Mutating a minibinder against SufD

The surface this binder covers on SufD, an iron-sulfur cluster assembly protein from Bacilli, consists of strands and loops near the start of the target sequence and a helical stretch near its end.

Target sequence: MVITAEDATINWALGLMNEGSQIIDNSTNLIGDRSESALKSVVVGTGDQKINLTSKIVQYGKDTNGYILKHGVMRENASTVFNGIGYIKHGGTRSIANQESRVLMLSENARGDANPILLIDEDDVEAGHAASVGRVDPEQLYYLMSRGISREEAERLVIHGFLDPVVRELPIEDVKRQLREVIELKVNK

Starting binder: DNKELIKAAKEEMEKLAQKLAEEAKDDDDKNNIILIFLFIYDKDGKLIFLGFIYLIGNEVKLTIKEN

Folding the sequences together gives this model.
């Protein structure tokens, strides 16, 4: 749990490319006025993994901005639950809390769920969420394979394309490069 | 001002790295990869803290850069 000073920006980036089941809780408190935090995560689930990722931003200060962004791809029998908690406390006037969670299921047995929670104790705020959980468009895969790309490579391209919008929002090139590398390592297994 | 924030961030990264290391100590799968990054910017938009946690298998590496 991290507590902010006024006008500070605190950003997290998570790349979950492990092979075991995982429960991860990440929480940030925006105490200082005009402080900001973005929690950005990419996840690839394979095998029989069960991944529970909870991301929480609690906003105490005025004019704060909390943003939770998660993209996940589930393969084989993997499942994930994305829990997002945006909590604007009383006194957090003019604050902004937004969430975006997307899960792509590439296989018949893959499962995904996204549970955005907004707890708003102030009237003068902006808050919202977008969530999508869906299966890969088979026409997208067929298009790639009609170009001579194997099923396996087509899936890798789809995975990178689905996760890259999160990765490219990160501010540091070395971080983007490292995340892209570990995504590639996970998907080439 | 920034000293207290950086201190708190460093302590949080150390705590998280230790937690991941305890959870991973009985797991030696080389494909077990977790990356965690923490970026902190001051009021002028200057990067004042960068923490990296890199888990592979049962090994956790923590790198911290302060400004």
């Amino acid at each position: 749990m991290v507590i902010t000073a006024e006008d500070a920006t605190i950003n997290w980036a998570l790349g979950l490319m492990n092979e075991g089941s995982q429960i991860i809780d990440n929480s940030t408190n925006l105490i200082g006025d005009r402080s900001e935090s973005a929690l950005k995560s990419v996840v690839v689930g394979t095998g029989d993994q069960k991944i529970n990722l909870t991301s929480k931003i609690v906003q105490y200060g005025k004019d704060t901005n909390g943003y939770i962004l998660k993209h996940g791809v589930m393969r084989e029998n993997a499942s994930t639950v994305f829990n997002g908690i945006g909590y604007i406390k009383h006194g957090g006037t003019r604050s902004i809390a937004n969430q975006e969670s997307r899960v792509l299921m590439l296989s018949e047995n893959a499962r995904g769920d996204a549970n955005p929670i907004l707890l708003i104790d102030e009237d003068d705020v902006e808050a919202g969420h977008a969530a999508s959980v869906g299966r890969v468009d088979p026409e997208q895969l067929y298009y790639l394979m009609s170009r001579g790309i194997s099923r396996e490579e087509a899936e890798r391209l789809v995975i990178h394309g689905f996760l890259d919008p999160v990765v490219r929002e990160l501010p540091i090139e070395d971080v983007k490069r490292q995340l892209r590398e570990v995504i590639e390592l996970k998907v080439n297994k | 001002d920034n000293k207290e924030l950086i201190k708190a961030a460093k302590e949080e990264m150390e705590k998280l790295a230790q937690k991941l290391a305890e959870e991973a100590k009985d797991d030696d799968d080389k494909n077990n990869i977790i990356l965690i990054f923490l970026f902190i910017y001051d009021k002028d938009g200057k990067l004042i803290f960068l923490g990296f946690i890199y888990l592979i298998g049962n090994e956790v590496k923590l790198t911290i850069k302060e400004n």

The binder's first strand pairs backbone to backbone with the target, flanked by a helix and a second strand. All structures and binding outcomes here are computed, not measured. Each round mutates the running best, and mutations carry forward only if they improve on it. Residues belong to the binder unless called the target's.

Round 1 makes L38I and F39L in the first strand. L38 rests on the target's W12, and F39 on its N11, I172 and V175. What's the verdict?

Prediction: Unfavourable, with weaker binding. I38 adds the target's I10, while L39 gains its P171 but loses side-chain contact with its N11 and V175. Leucine may fill this space less well, though either mutation could be responsible.

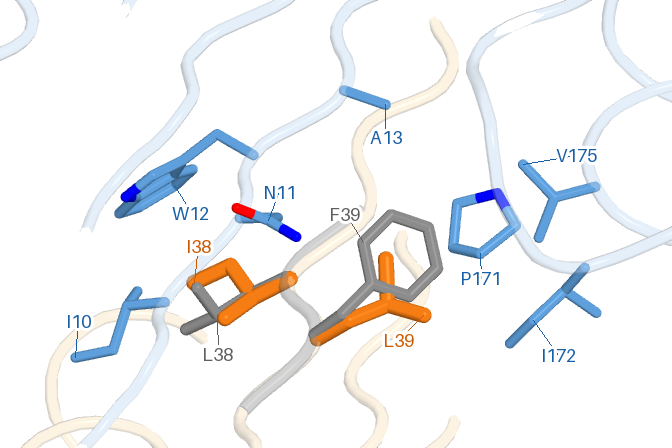
L38I and F39L near the target's W12, I172 and V175, with old side chains gray, new ones orange and target residues blue. Dashes in these pictures mark polar contacts in a single prediction; the description keeps to bonds found in a majority of the models.

Round 2 makes L38D, again replacing the leucine on the target's W12. Claim: the variant and the running best bind about equally. True or false?

Prediction: False; the variant binds far worse. D38 lies against the target's I10 and W12, nonpolar neighbours that probably compensate poorly for the water a charge gives up.

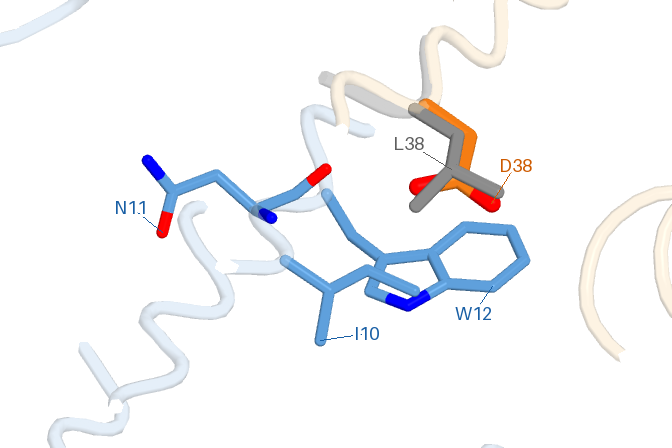
L38D with the target's I10, N11 and W12.

Round 3 makes E12V in the helix. E12 touches the target's M1, V2 and W12 and hydrogen-bonds to that M1's backbone. Is this an improvement?

Prediction: No, a large step backward. V12 keeps only the target's W12. A long, charged side chain may suit the target's chain end better.

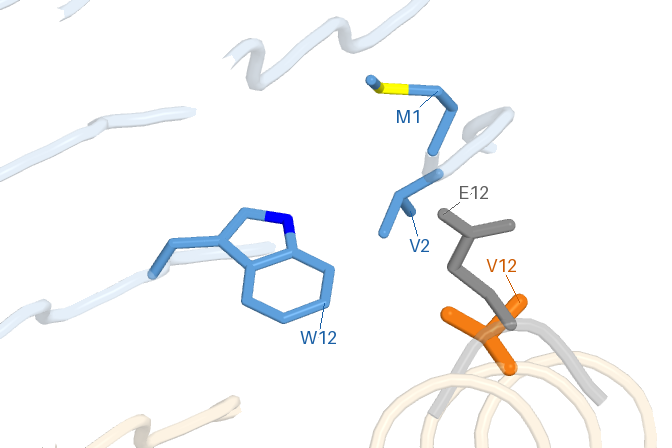
E12V with the target's M1, V2 and W12.

Round 4 pairs N31F with L38I. N31, in a loop, touches the target's K189, and L38 its W12. What's the verdict?

Prediction: Unfavourable, with much weaker binding. F31 spreads over the target's E19, L185, K186 and K189, and I38 adds its I10, but N32 loses a hydrogen bond to the target's E19. Extra contact is no guarantee, and the blame cannot be divided.

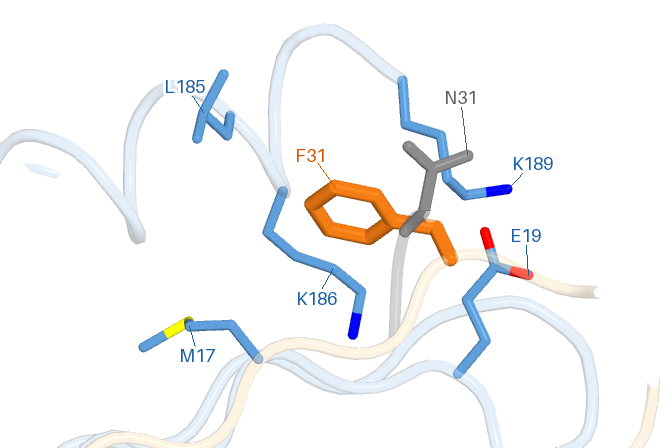
N31F with the target's E19, L185, K186 and K189.

Round 5 makes E12L, replacing the glutamate beside the target's M1, V2 and W12. Claim: binding stays about equal. True or false?

Prediction: False; the variant binds far worse. No reliable bound arrangement emerges. Leucine fails as valine does, suggesting that a nonpolar side chain cannot replace this glutamate.

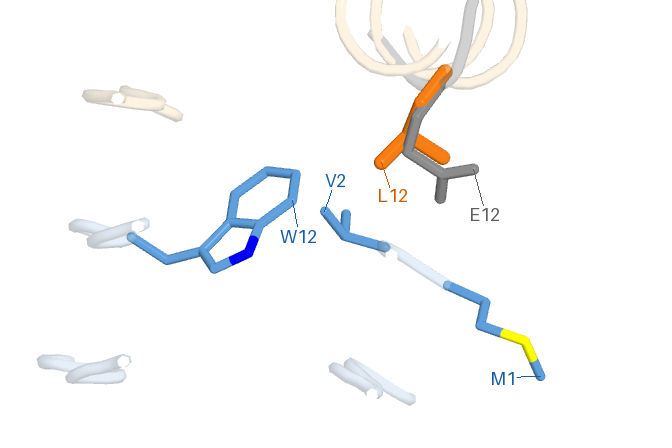
E12L with the target's M1, V2 and W12.

Round 6 makes K43E in a loop, where the lysine touches the target's D7. Does the variant improve on the running best?

Prediction: Yes, an improvement, and it becomes the running best. E43 puts like charges together near the target's D7, which does not explain the gain. Elsewhere, L5, L16 and L38 gain the target's I3, W12 and M1 respectively. E12 loses its hydrogen bond, so that bond seems dispensable.

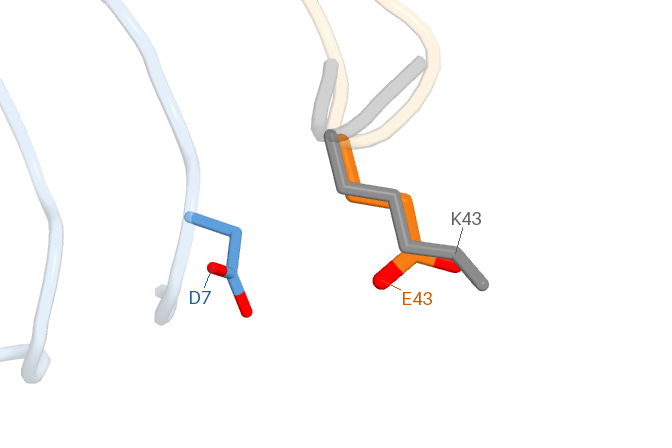
K43E with the target's D7.

Round 7 makes E23Y and L38F. E23, in the helix, grazes the target's Q22, while L38 sits on its M1 and W12. What's the verdict?

Prediction: Unfavourable, with much weaker binding. The complex cannot be modelled with confidence. Either new ring might crowd the interface.

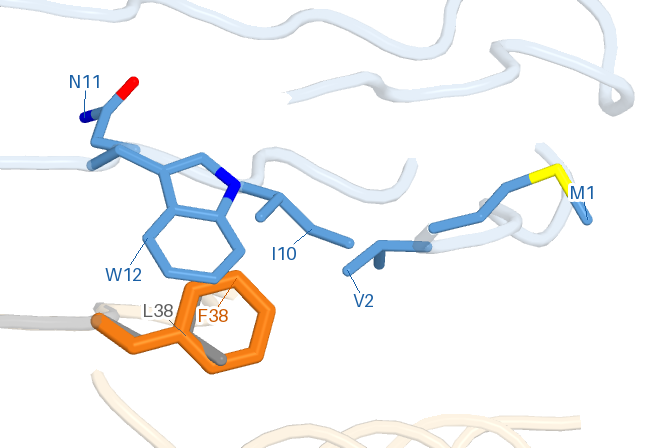
L38F with the target's M1, I10 and W12.

Round 8 makes D1S and L16M. D1 has no lasting target contact, and L16, in the helix, touches the target's W12. Claim: binding stays about equal. True or false?

Prediction: True, about equal. S1 stays clear of the target and M16 keeps the same partner, probably because methionine resembles leucine in size and greasiness.

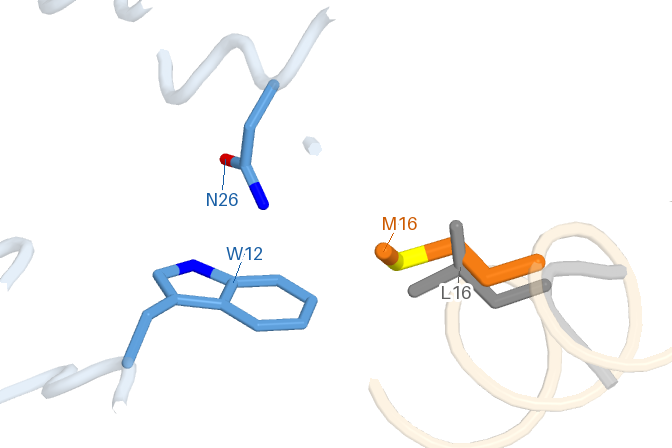
L16M with the target's W12 and N26.

Round 9 makes L38I alone, changing the side chain on the target's M1 and W12. Is this an improvement?

Prediction: No, a large step backward. I38 trades the target's M1 for its I10, and M13 and L16 both lose the target's W12. Isoleucine branches closer to the backbone, which may disturb the helix's fit. Shape seems to matter here as well as hydrophobicity.

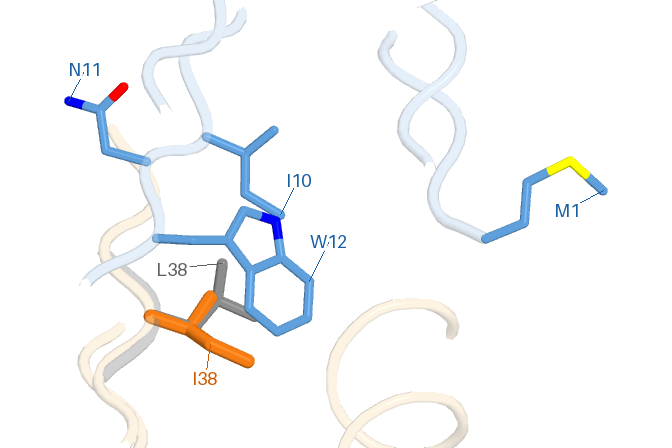
L38I with the target's M1, I10 and W12.

Round 10 makes D29H in a loop, where the aspartate lies against the target's likewise negative E19. What's the verdict?

Prediction: Neutral. Binding is essentially unchanged. H29 makes no lasting target contact, so the repulsion it removes was probably minor.

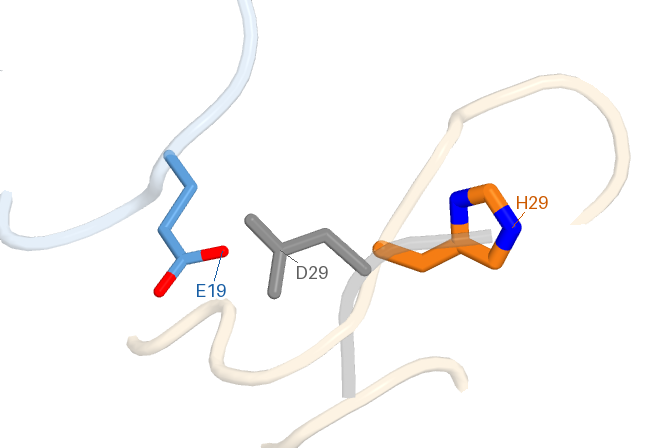
D29H with the target's E19.

Round 11 makes A9M and I33W. A9, in the helix, brushes the target's M1. I33, in the first strand, pairs with the backbone of the target's M17 and N18 and touches its M17, V182 and L185. Claim: binding stays about equal. True or false?

Prediction: False; the variant binds far worse. W33 keeps those partners and M9 grazes the target's V2, I10 and W12, but E12 loses the target's M1 and W12. Added bulk at either position may be the cause.

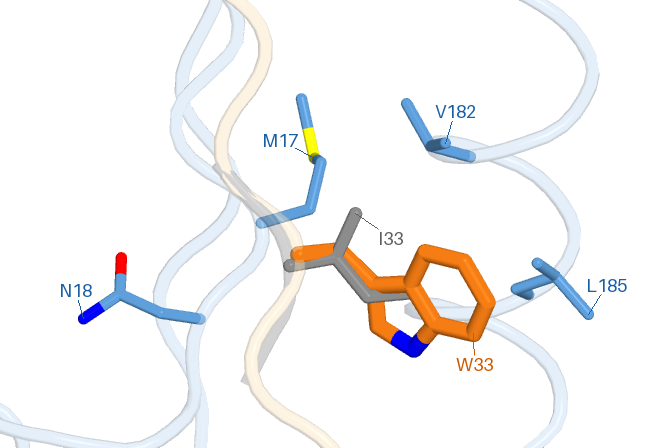
I33W with the target's M17, N18, V182 and L185.

Round 12 makes L16M alone, replacing a leucine on the target's W12. Does it improve on the running best?

Prediction: No, roughly equal. M16 holds the same contact, suggesting that either nonpolar side chain serves.

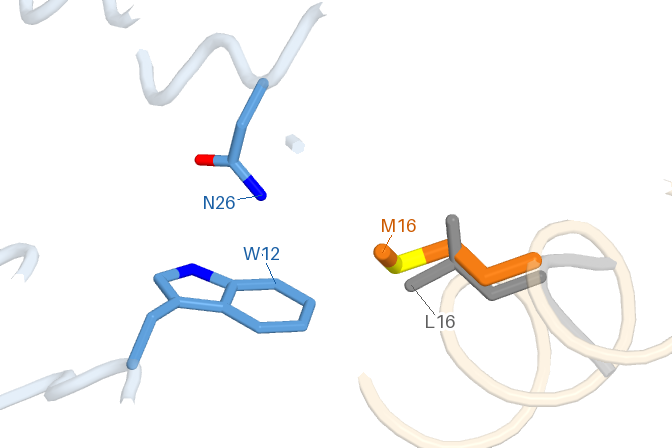
L16M with the target's W12 and N26.

Round 13 makes E43K and F52E. E43 sits near the target's D7, and F52, in the second strand, rests on its Q178. What's the verdict?

Prediction: Favourable: binding improves, and this becomes the running best. K43 touches the target's D7 again, while E52 lies near its similarly charged D174. Y54 gains a hydrogen bond to the target's Q178, and F37 and Y41 gain its L179 and P171 respectively. Removing the ring may let neighbours settle, though this comparison cannot separate the mutations.

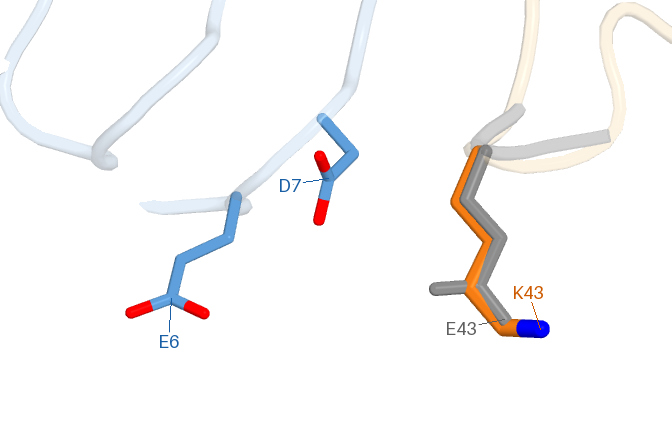
E43K with the target's E6 and D7.

Round 14 makes the loop mutations D29L and D42Q. D29 touches the target's E19, and D42 just reaches its D7. Claim: binding stays about equal. True or false?

Prediction: False; the variant binds far worse. Neither new residue holds a target contact. The binder shifts, and E23 and N32 lose hydrogen bonds to the target's Q22 and E19. The contacts do not reveal which mutation causes this.

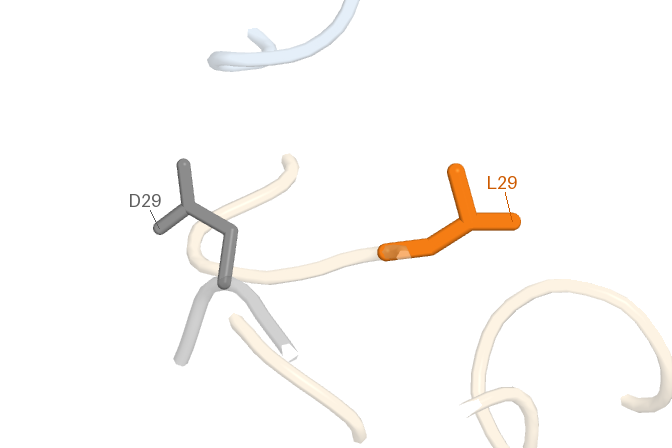
D29L, with the old binder overlaid on the new pose and no target residue near enough to draw.

Round 15 makes E12Y and F39Q. E12 touches the target's M1 and W12, and F39 its N11, P171, I172 and V175. Is this an improvement?

Prediction: No, a large step backward. Y12 keeps its partners, but Q39 retains only its backbone pairing and the target's I172. Polar glutamine probably suits this nonpolar patch poorly, though E12Y may contribute.

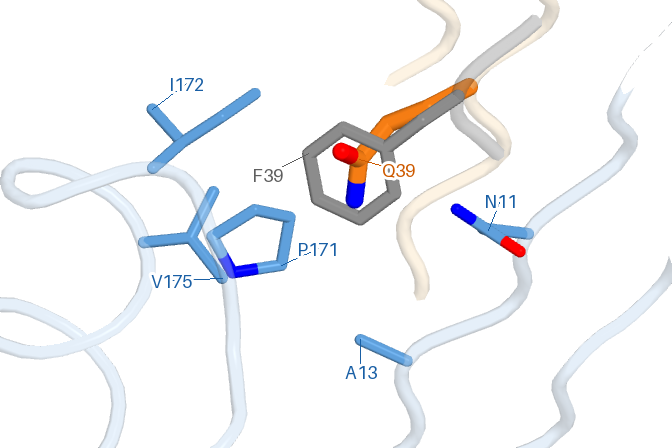
F39Q with the target's N11, P171, I172 and V175.

Round 16 makes Y41K in the first strand. Y41 pairs with the backbone of the target's T9 and touches its T9 and P171. What's the verdict?

Prediction: Unfavourable, with much weaker binding. K41 keeps the target's T9 but loses its P171. A flat ring likely covers this spot better than a flexible, charged chain.

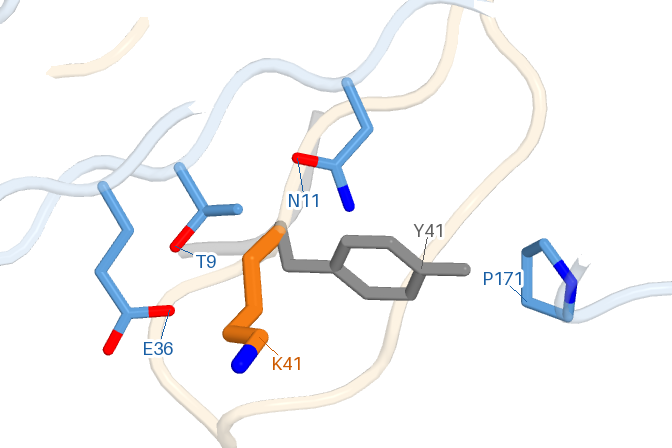
Y41K with the target's T9, N11, E36 and P171.

Round 17 makes D27S and Y54E. D27, in a loop, has no lasting target contact, while Y54, in the second strand, touches and hydrogen-bonds to the target's Q178. Claim: binding stays about equal. True or false?

Prediction: True, about equal. Neither new residue holds the target, but E52 now hydrogen-bonds to the target's Q178, perhaps making up for the tyrosine.

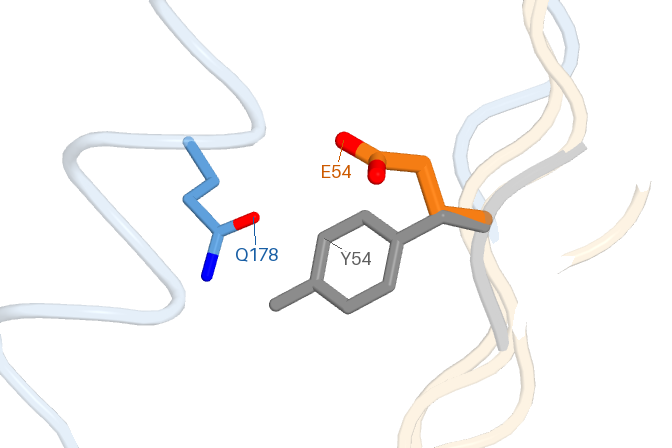
Y54E with the target's Q178.

The best design overall comes from round 13: DNKELIKAAKEEMEKLAQKLAEEAKDDDDKNNIILIFLFIYDKDGKLIFLGEIYLIGNEVKLTIKEN

Its interface is modelled confidently, and it is predicted to bind far better than the start. Because position 43 has returned to lysine, F52E alone accounts for that difference.

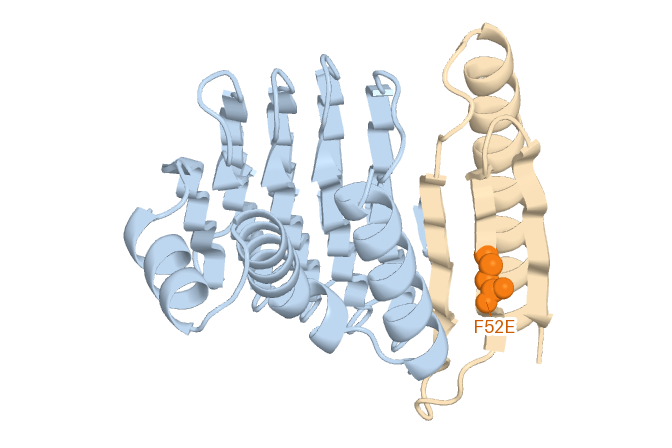
The final complex, with the target pale blue, the binder pale orange and the side chain changed from the start as orange spheres.

The predictions favor a binder strand, residues 33 to 41, paired with the target's backbone from T9 to N18. On one face, I33, L35, F37 and F39 cover the target's I172, V175, L179 and V182, with Y41 beside its P171. On the other, I36 and L38 join the helix's E12 and M13 around the target's W12.

They favor leucine at 38, glutamate at 12, tyrosine at 41 and glutamate over phenylalanine at 52. Less certainly, they favor an aromatic at 39 and no added bulk at 9 or 33. Position 16 accepts leucine or methionine, 29 accepts histidine, and 1, 27 and 54 appear to tolerate polar substitutes. The changes to avoid are charge or early branching at 38, aliphatic side chains at 12 and lysine at 41.